Side-chain replacements in a nanobody directed at a Legionella FAD-binding domain

A phenylalanine set in a loop, among aliphatic and charged neighbours, was the most distinctive residue of the site studied here. The target was the FAD-binding PCMH-type domain of UDP-N-acetylenolpyruvoylglucosamine reductase from Legionella pneumophila, and the binder was a 123-residue nanobody. All structures and outcomes were computed, and only experiments could confirm them.

Target sequence: VGGPAARLYKPANIDDLALFLSRLPFDEPLLWLGLGSNSLIRDGGFSGTVILTQGCLKEMTLLSDNCIRVEAGVSCASMARFSARNNLSGGEFWAGIPGTMGGALRMNAGCHGGETWQSVIEVQTINRRGEIRTRKPEEFEVAYRHVAGLGDEWFISAKLQLSPG

Starting nanobody: QVQLQESGGGLVQAGGSLRLSCAASGQTSGIYAMGWFRQAPGKEREFVALIILSDGNAYYADSVQGRFTISRDNAETTVYLQMNSLKPEDTAVYYCAAFEPVYSADSEPKSYWGQGTQVTVSS

Computed backbone of the complex, before any changes:
Amino acid sequence: VGGPAARLYKPANIDDLALFLSRLPFDEPLLWLGLGSNSLIRDGGFSGTVILTQGCLKEMTLLSDNCIRVEAGVSCASMARFSARNNLSGGEFWAGIPGTMGGALRMNAGCHGGETWQSVIEVQTINRRGEIRTRKPEEFEVAYRHVAGLGDEWFISAKLQLSPG
Amino acid sequence: QVQLQESGGGLVQAGGSLRLSCAASGQTSGIYAMGWFRQAPGKEREFVALIILSDGNAYYADSVQGRFTISRDNAETTVYLQMNSLKPEDTAVYYCAAFEPVYSADSEPKSYWGQGTQVTVSS
Repeated sequence: VGGPAARLYKPANIDDLALFLSRLPFDEPLLWLGLGSNSLIRDGGFSGTVILTQGCLKEMTLLSDNCIRVEAGVSCASMARFSARNNLSGGEFWAGIPGTMGGALRMNAGCHGGETWQSVIEVQTINRRGEIRTRKPEEFEVAYRHVAGLGDEWFISAKLQLSPG
Repeated sequence: QVQLQESGGGLVQAGGSLRLSCAASGQTSGIYAMGWFRQAPGKEREFVALIILSDGNAYYADSVQGRFTISRDNAETTVYLQMNSLKPEDTAVYYCAAFEPVYSADSEPKSYWGQGTQVTVSS
């Protein structure tokens, strides 16, 4: 009657996620959940793995030169607050964006004249085999509410350049 | 052992609303999340909505974002799907699902599924 069995997986951190993915069968259906996540359904019904990033991948690190490294599971509101607490400008618009920074990267989310990719100087991505890459904005086609060039990967972190003050 | 029972499906005109319920019974203490999936004739089962029982955070498929709302009751063993602004393409059998988390790719699935409830949206 119901569908085939499925699994829900919560990554503890990026290394855990990479290990988990490296062990999955290549054709395992994946459903990646976080605001802005994609749905993936395979033939024969849904019998794959739901990857839930909410409450996971939440590190934010202040770097030199007014940069912040943010993991994809951080809410946009938290990113805005973190920026303000550290006397950085340029990230206020994230306070108006629902969801996570990963979703904001996926959609180039913005409001009030700001857009997420205005600040991005590099991203980390992961593929379904658990292989992590550092990629530059030049590798992506970015426009209003549109990001192409990601391929069969997902964003897991970004390095963001902001301004003092 | 967890059993899920859906109710609330039916026939409704486009633009209308329906509210689905899913009651969980049995050994429910390990359930971390509950949600809804749907399957239209000739199509694969697709994700609709999921709610985390402990904090109420909810997730939606893009196709239903803004029209559907998943919620839970105070007992946290029943979840609801409020479906507004229904469209003919929402016609499907809606399945409730419940999940206990896994931490290894080799782990046995810990998911439970209802028998489904039919939703039909006429134009």

Numbering is sequential along each chain and follows no antibody scheme. Residues belong to the nanobody unless marked as the target's. In the starting model, CDR3 lay along target Ala5 to Tyr9, with Val102 pairing backbones with target Leu8. Tyr32 of CDR1 met target Lys10, Tyr59 of CDR2 reached target Leu33 and Gln54, and framework Phe37 rested on the loop phenylalanine, target Phe46. Each mutant was made from, and compared with, the parent sequence, meaning the best design up to that point.

(1) The mutant L50H/N57Q/S111D came out behind in the prediction. The nanobody adopted a different pose, in which CDR2 positions 50 and 57 left target Leu33 and Gln54. In CDR3, Asp111 formed a salt bridge with target Arg145, whereas serine had hydrogen-bonded to the backbone of target Ala6. Added polarity may have suited the original site less well, although no replacement was isolated.

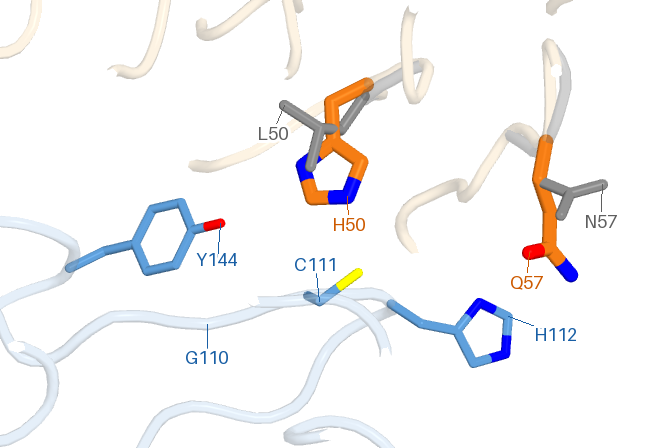
L50H/N57Q near target Gly110, Cys111, His112 and Tyr144, with the old binder laid onto the new pose (old side chains gray, new ones orange, target residues blue). Here and below, any dashes link polar atoms that lie close in one sampled model; the text follows the consensus of the predictions, so the two can differ.

(2) P109E/S111G, in CDR3, also fell behind the parent sequence. Pro109 had fitted against target Ala5, Ala6 and Arg7, but glutamate only grazed target Ala6. Gly111 still bonded to that alanine through its backbone, and Asp106 gained a salt bridge with target Arg23. These contacts apparently did not offset the lost packing and a probably looser loop.

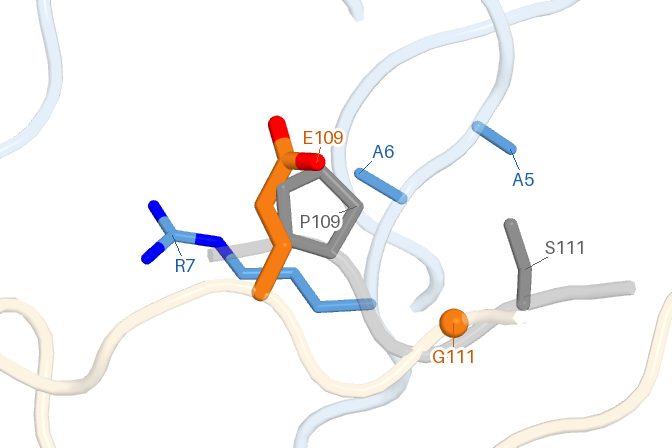
P109E/S111G beside target Ala5, Ala6 and Arg7.

(3) With A33D/P109M, the design came out far behind in the prediction. It could not be placed reliably, so no new contacts explained the result. A carboxylate at CDR1 position 33, which had lain close to target Leu8, may have been unfavourable, as may the removal of the compact proline from target Ala5 to Arg7.

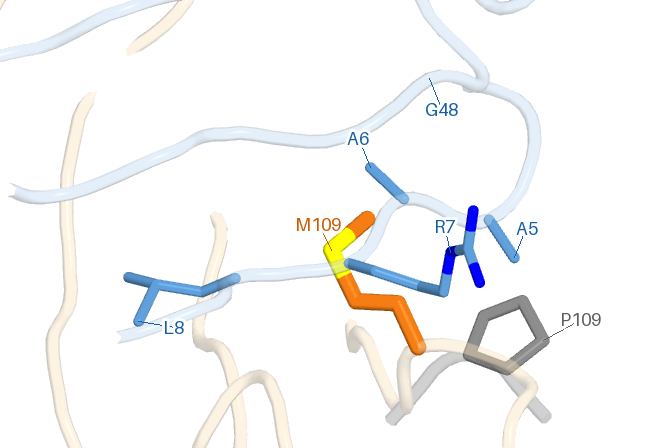
P109M laid onto the earlier pose, near target Ala5 to Leu8.

(4) Y32D/N57S finished about level with the parent sequence and was not retained. Tyr32 had touched target Lys10 and Leu52 and hydrogen-bonded to the lysine, with which aspartate instead formed a salt bridge. Ser57 scarcely reached target Gln54, and framework Glu44 left target Ile41 and Arg42. The charge pair may have roughly balanced the lost packing.

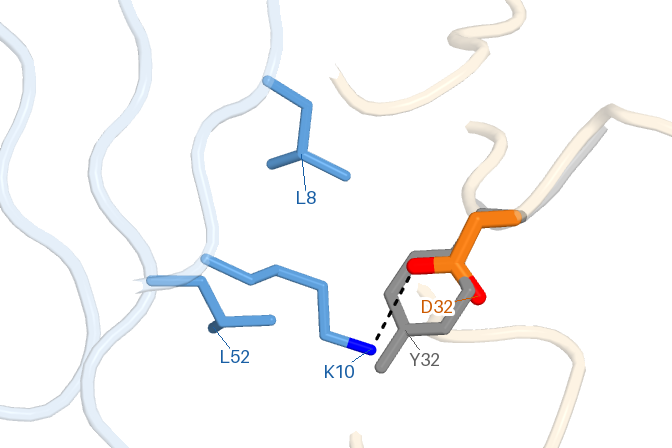
Y32D with target Leu8, Lys10 and Leu52.

(5) The prediction put N57S/Y103P/S111D far behind, and no dependable pose emerged. Ser57 had been tolerated in the preceding mutant, and Tyr103 of CDR3 had only skimmed target Tyr9 and Lys10. Asp111 was a plausible liability, since a carboxylate cannot donate a hydrogen bond to the backbone of target Ala6 as serine can, but the cause remained unresolved.

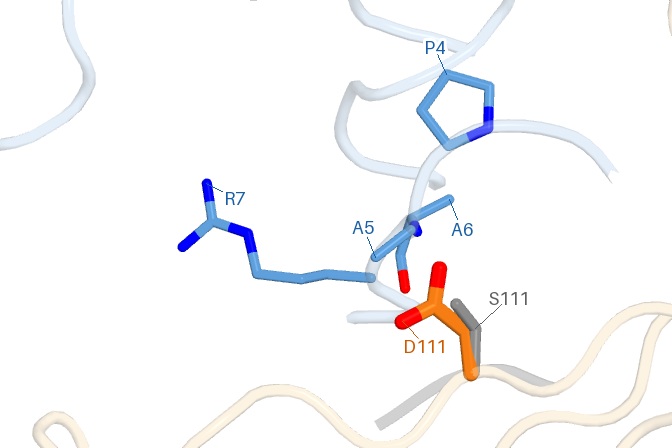
S111D superimposed on the earlier pose, beside target Pro4 to Arg7.

(6) Y59L/S111L came out far behind too, again without a credible complex. Both replacements removed a hydroxyl group from a hydrogen-bonding residue, Tyr59 having partnered target Gln54 and Ser111 target Ala6. Leucine side chains could supply neither bond, and probably could not reproduce the ring's fit against target Leu33, Gly34 and Leu52.

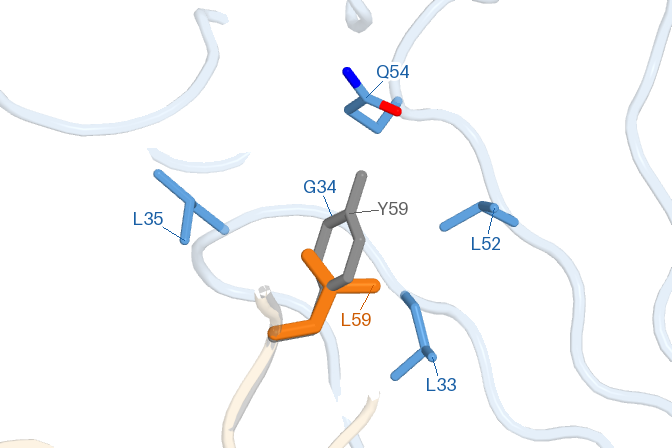
Y59L laid onto the earlier pose, with target Leu33, Gly34, Leu52 and Gln54.

(7) S54Y/F99L/S111Y came out ahead in the prediction and became the parent sequence. In a shifted pose, Tyr54 of CDR2 reached target Gln54 and Gly55, where serine had made no lasting contact. In CDR3, Leu99 kept target Leu8 and added target Phe46, while Tyr111 preserved the bond to target Ala6 and also covered target Ala5. Framework Phe47 gained target Ile41 and Phe46. Broader packing seemed to outweigh the losses, which included the hydrogen bond from Tyr32 to target Lys10.

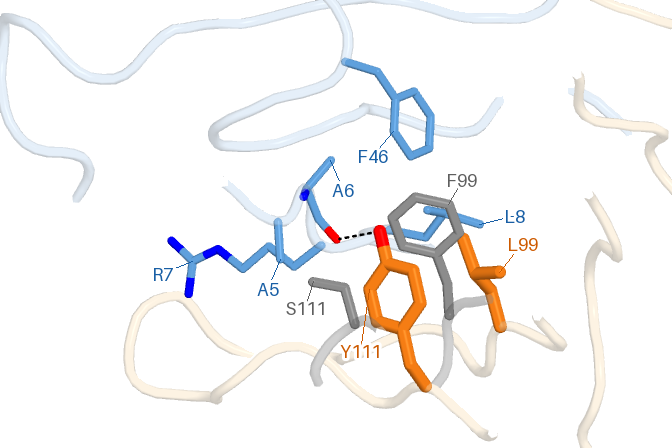
F99L/S111Y with target Ala5 to Leu8 and Phe46.

(8) N57S/A105P/S107E moved ahead of the new parent sequence and was carried forward. The contacts did not explain why. Position 57 still brushed target Gln54, CDR3 positions 105 and 107 kept their backbone bonds to target Arg7, and proline lay against the target's helical Phe20 and Arg23 as alanine had. Proline may have stiffened an already suitable loop shape.

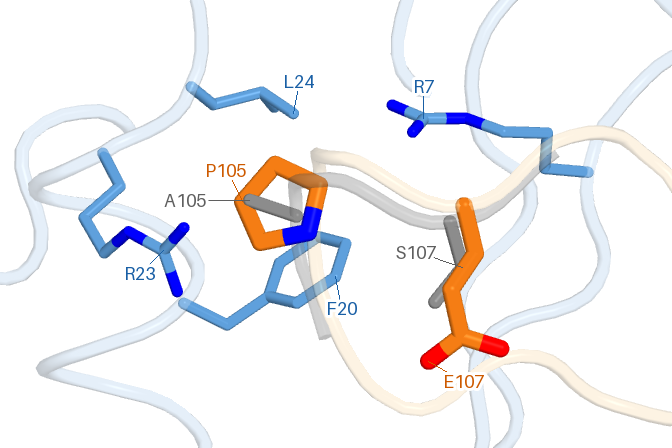
A105P/S107E near target Arg7, Phe20, Arg23 and Leu24.

(9) Y32N/P101V/Y103F ended far behind in the prediction. The pose shifted, and none of the new residues held a stable contact. Previously Tyr32 had engaged target Lys10, Leu52 and Gln54, Pro101 of CDR3 had leaned on the same lysine, and Tyr103 had been peripheral. Glu107 also lost its bond to target Arg7, suggesting a disturbance that spread along CDR3.

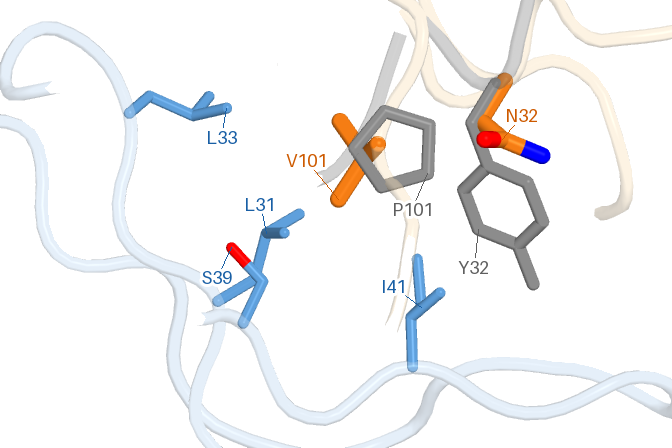
Y32N/P101V with target Leu31, Leu33, Ser39 and Ile41, the old binder laid onto the new pose.

(10) The CDR3 mutant L99T/Y103Q/Y111W came out far behind. Thr99 kept target Leu8 but lost target Phe46, and position 103 stayed marginal. Trp111 bonded to the backbone of target Pro4 and Ala6, but its packing moved from target Ala5 and Ala6 to target Phe46. Pro105 lost its bond to target Arg7, so the redistributed bulk may have unseated the loop.

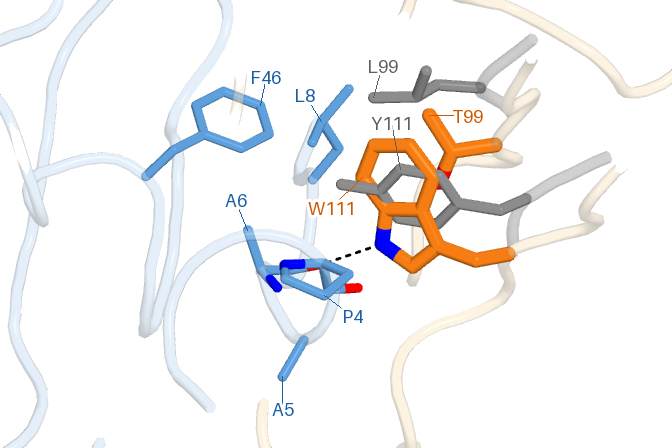
L99T/Y111W with target Pro4, Ala5, Ala6, Leu8 and Phe46.

(11) Y32G/Y59F likewise left the design far behind the parent sequence. Gly32 surrendered the tyrosine's contacts and merely grazed target Leu8. Phe59 found hydrophobic partners in target Leu31, Leu33 and Ile41 but lacked the hydrogen bonds of Tyr59 to target Gly34 and Gln54, and Tyr54 left target Gln54 and Gly55. The missing hydroxyl may have helped position CDR2, though its effect could not be separated from the glycine's.

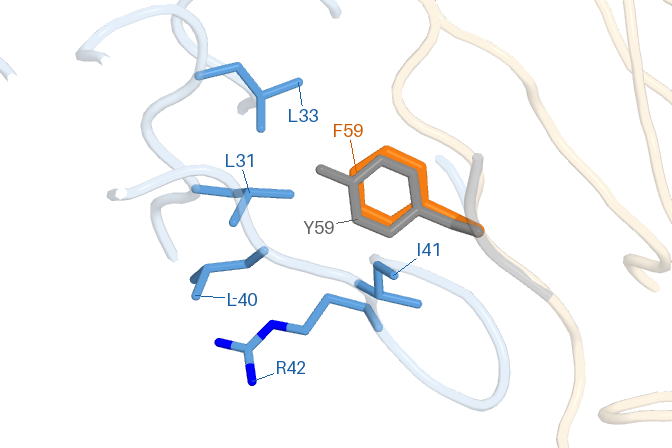
Y59F near target Leu31, Leu33 and Ile41, with the old binder laid onto the new pose.

(12) For Y32R/Y59R/Y111M, the predicted result lay far behind, with no trustworthy pose. The tyrosines had tied CDR1 to target Lys10, CDR2 to target Gly34 and Gln54, and CDR3 to target Ala6. Flexible chains probably substituted poorly for these rings, and Arg32 may also have been repelled by the target lysine.

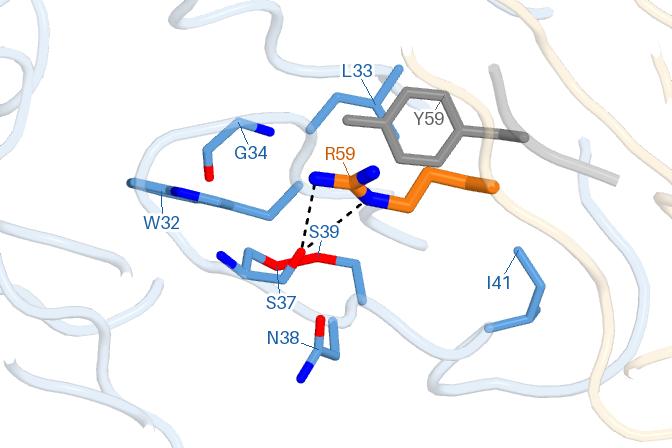
Y59R with target Leu33, Gly34, Ser39 and Ile41.

(13) Y103E/S104P/P105G came out far behind, and its placement was also uncertain. Tyr103 and Ser104 had touched the target only lightly, but Pro105 had sat against target Phe20 and Arg23 while bonding to target Arg7. Moving the proline back one position and leaving a glycine may have reshaped this stretch of CDR3.

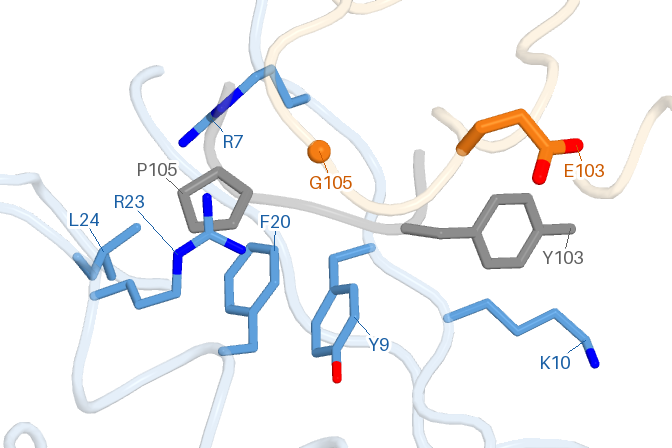
Y103E/P105G laid onto the earlier pose, near target Arg7, Tyr9, Phe20 and Arg23.

(14) The prediction placed Y54F/S104D/P109R far behind. Phe54 kept target Gln54 but lost target Gly55, and the formerly marginal position 104 gained a salt bridge with target Arg23. Arg109 exchanged the proline's contact with target Ala6 for packing and a hydrogen bond at target Ala5. These contacts hardly accounted for so large a decline, to which lost rigidity or a positive charge beside target Arg7 may have contributed.

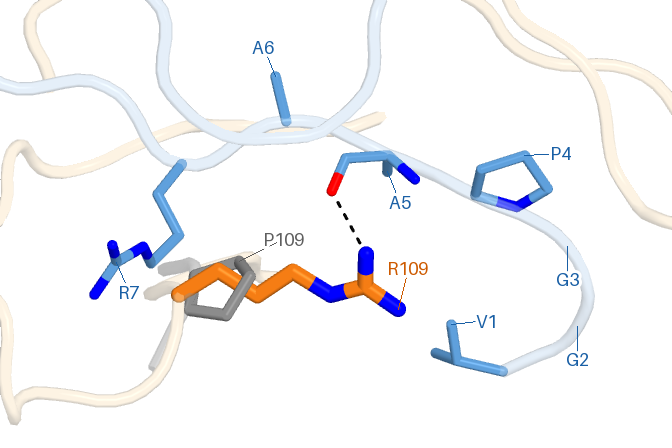
P109R alongside target Val1 to Arg7.

(15) Y32D/E108K came out ahead and took over as the parent sequence. Asp32 gave up the tyrosine's bond to target Gln54 but formed a salt bridge with target Lys10, while staying against that lysine and target Leu52. In CDR3, Lys108 lost the glutamate's faint contact with target Arg7. Elsewhere, Ile52 gained target Leu52 and Tyr103 gained target Lys10. Because Y32D had also appeared in the level mutant 4, the advantage may have depended on the altered background or the accompanying replacement.

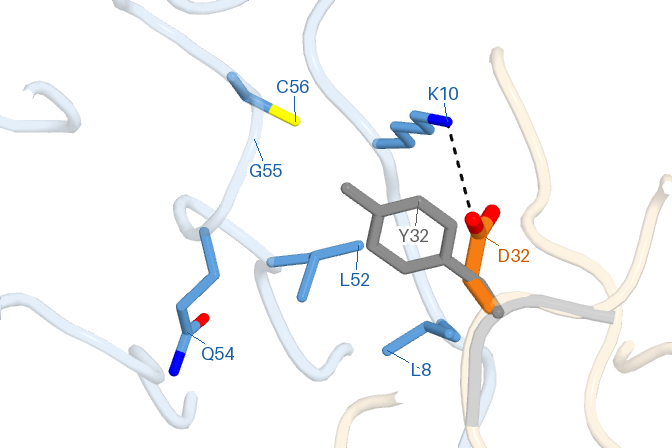
Y32D among target Leu8, Lys10, Leu52 and Gln54.

(16) A58L/Y103P finished ahead in the prediction and was kept. Leu58 of CDR2 only brushed target Ser39, as alanine had, and Pro103 gave up the tyrosine's packing against target Lys10. The gains lay elsewhere: Pro101 settled onto target Leu8 and Tyr9, and Tyr54 hydrogen-bonded to target Lys58, although Asp32 and Asp62 lost some packing. The benefit was therefore probably indirect, and proline at 103 was evidently acceptable here despite mutant 5.

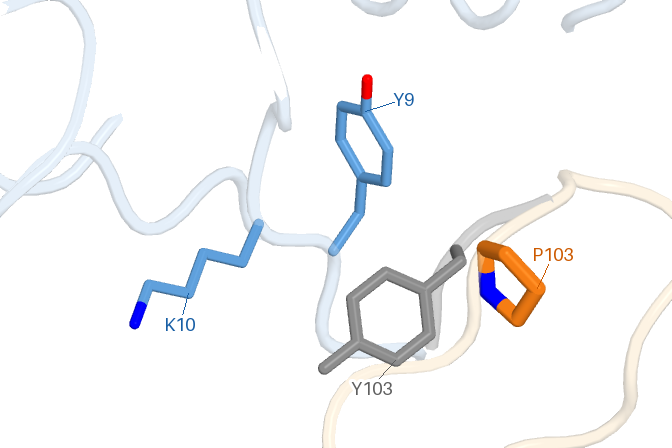
Y103P beside target Tyr9 and Lys10.

(17) D32N/Y59F fell far behind the parent sequence. Neutral Asn32 touched target Leu52 but lost the salt bridge with target Lys10. Phe59 lost the bonds to target Gly34 and Gln54 and moved to target Leu31, Arg42 and Phe46. Leu58 gained a backbone bond with target Leu40, but Phe37 left target Phe46 and Tyr54 released target Lys58. As in mutant 11, removing polar anchors appeared to let the interface rearrange.

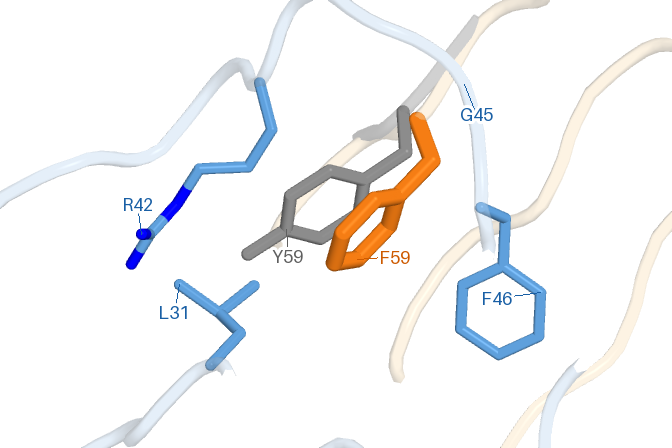
Y59F with target Leu31, Arg42, Gly45 and Phe46, the old binder laid onto the new pose.

The best design overall was mutant 16, which also carried the replacements of mutants 7, 8 and 15. It came out far ahead of the starting nanobody in the prediction, with a confidently modelled interface.

Final sequence: QVQLQESGGGLVQAGGSLRLSCAASGQTSGIDAMGWFRQAPGKEREFVALIILYDGSLYYADSVQGRFTISRDNAETTVYLQMNSLKPEDTAVYYCAALEPVPSPDEKPKYYWGQGTQVTVSS

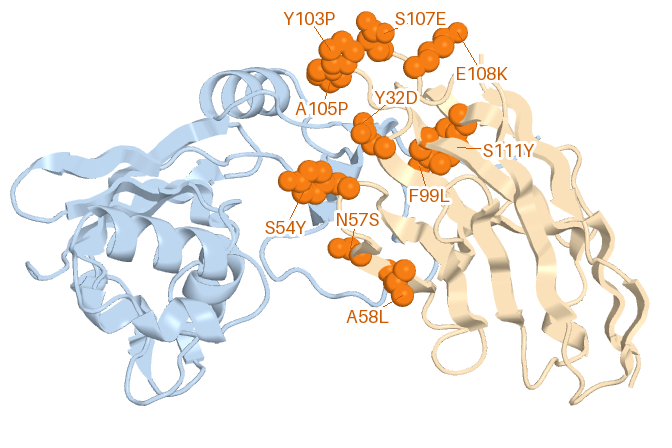
The final complex, with the target pale blue, the binder pale orange and side chains that differ from the start as orange spheres.

Because replacements always came in groups, the preferences at single positions remained inferences. The predictions favoured a CDR3 that followed target Ala5 to Lys10, held by backbone hydrogen bonds from Val102, Pro105 and Glu107. Prolines suited positions 101 and 109 along that segment and position 105 against the target helix, where Ser104 and Asp106 complemented target Arg23. Position 111 did best with a hydroxyl-bearing residue, serine or tyrosine, bonded to target Ala6.

Outside that stretch, the predictions favoured tyrosine at 59 for packing and hydrogen bonding near target Gly34 and Gln54, tyrosine at 54 near target Gly55 and Lys58, and aspartate or tyrosine at 32 opposite target Lys10. Hydrophobic Phe37, Phe47, Leu50 and Leu99 surrounded target Phe46. The changes to avoid, on this evidence, were replacing Tyr59 (even with phenylalanine), removing Pro101, Pro105 or Pro109, placing asparagine, glycine or arginine at 32, and giving position 111 an acidic or other hydroxyl-free side chain.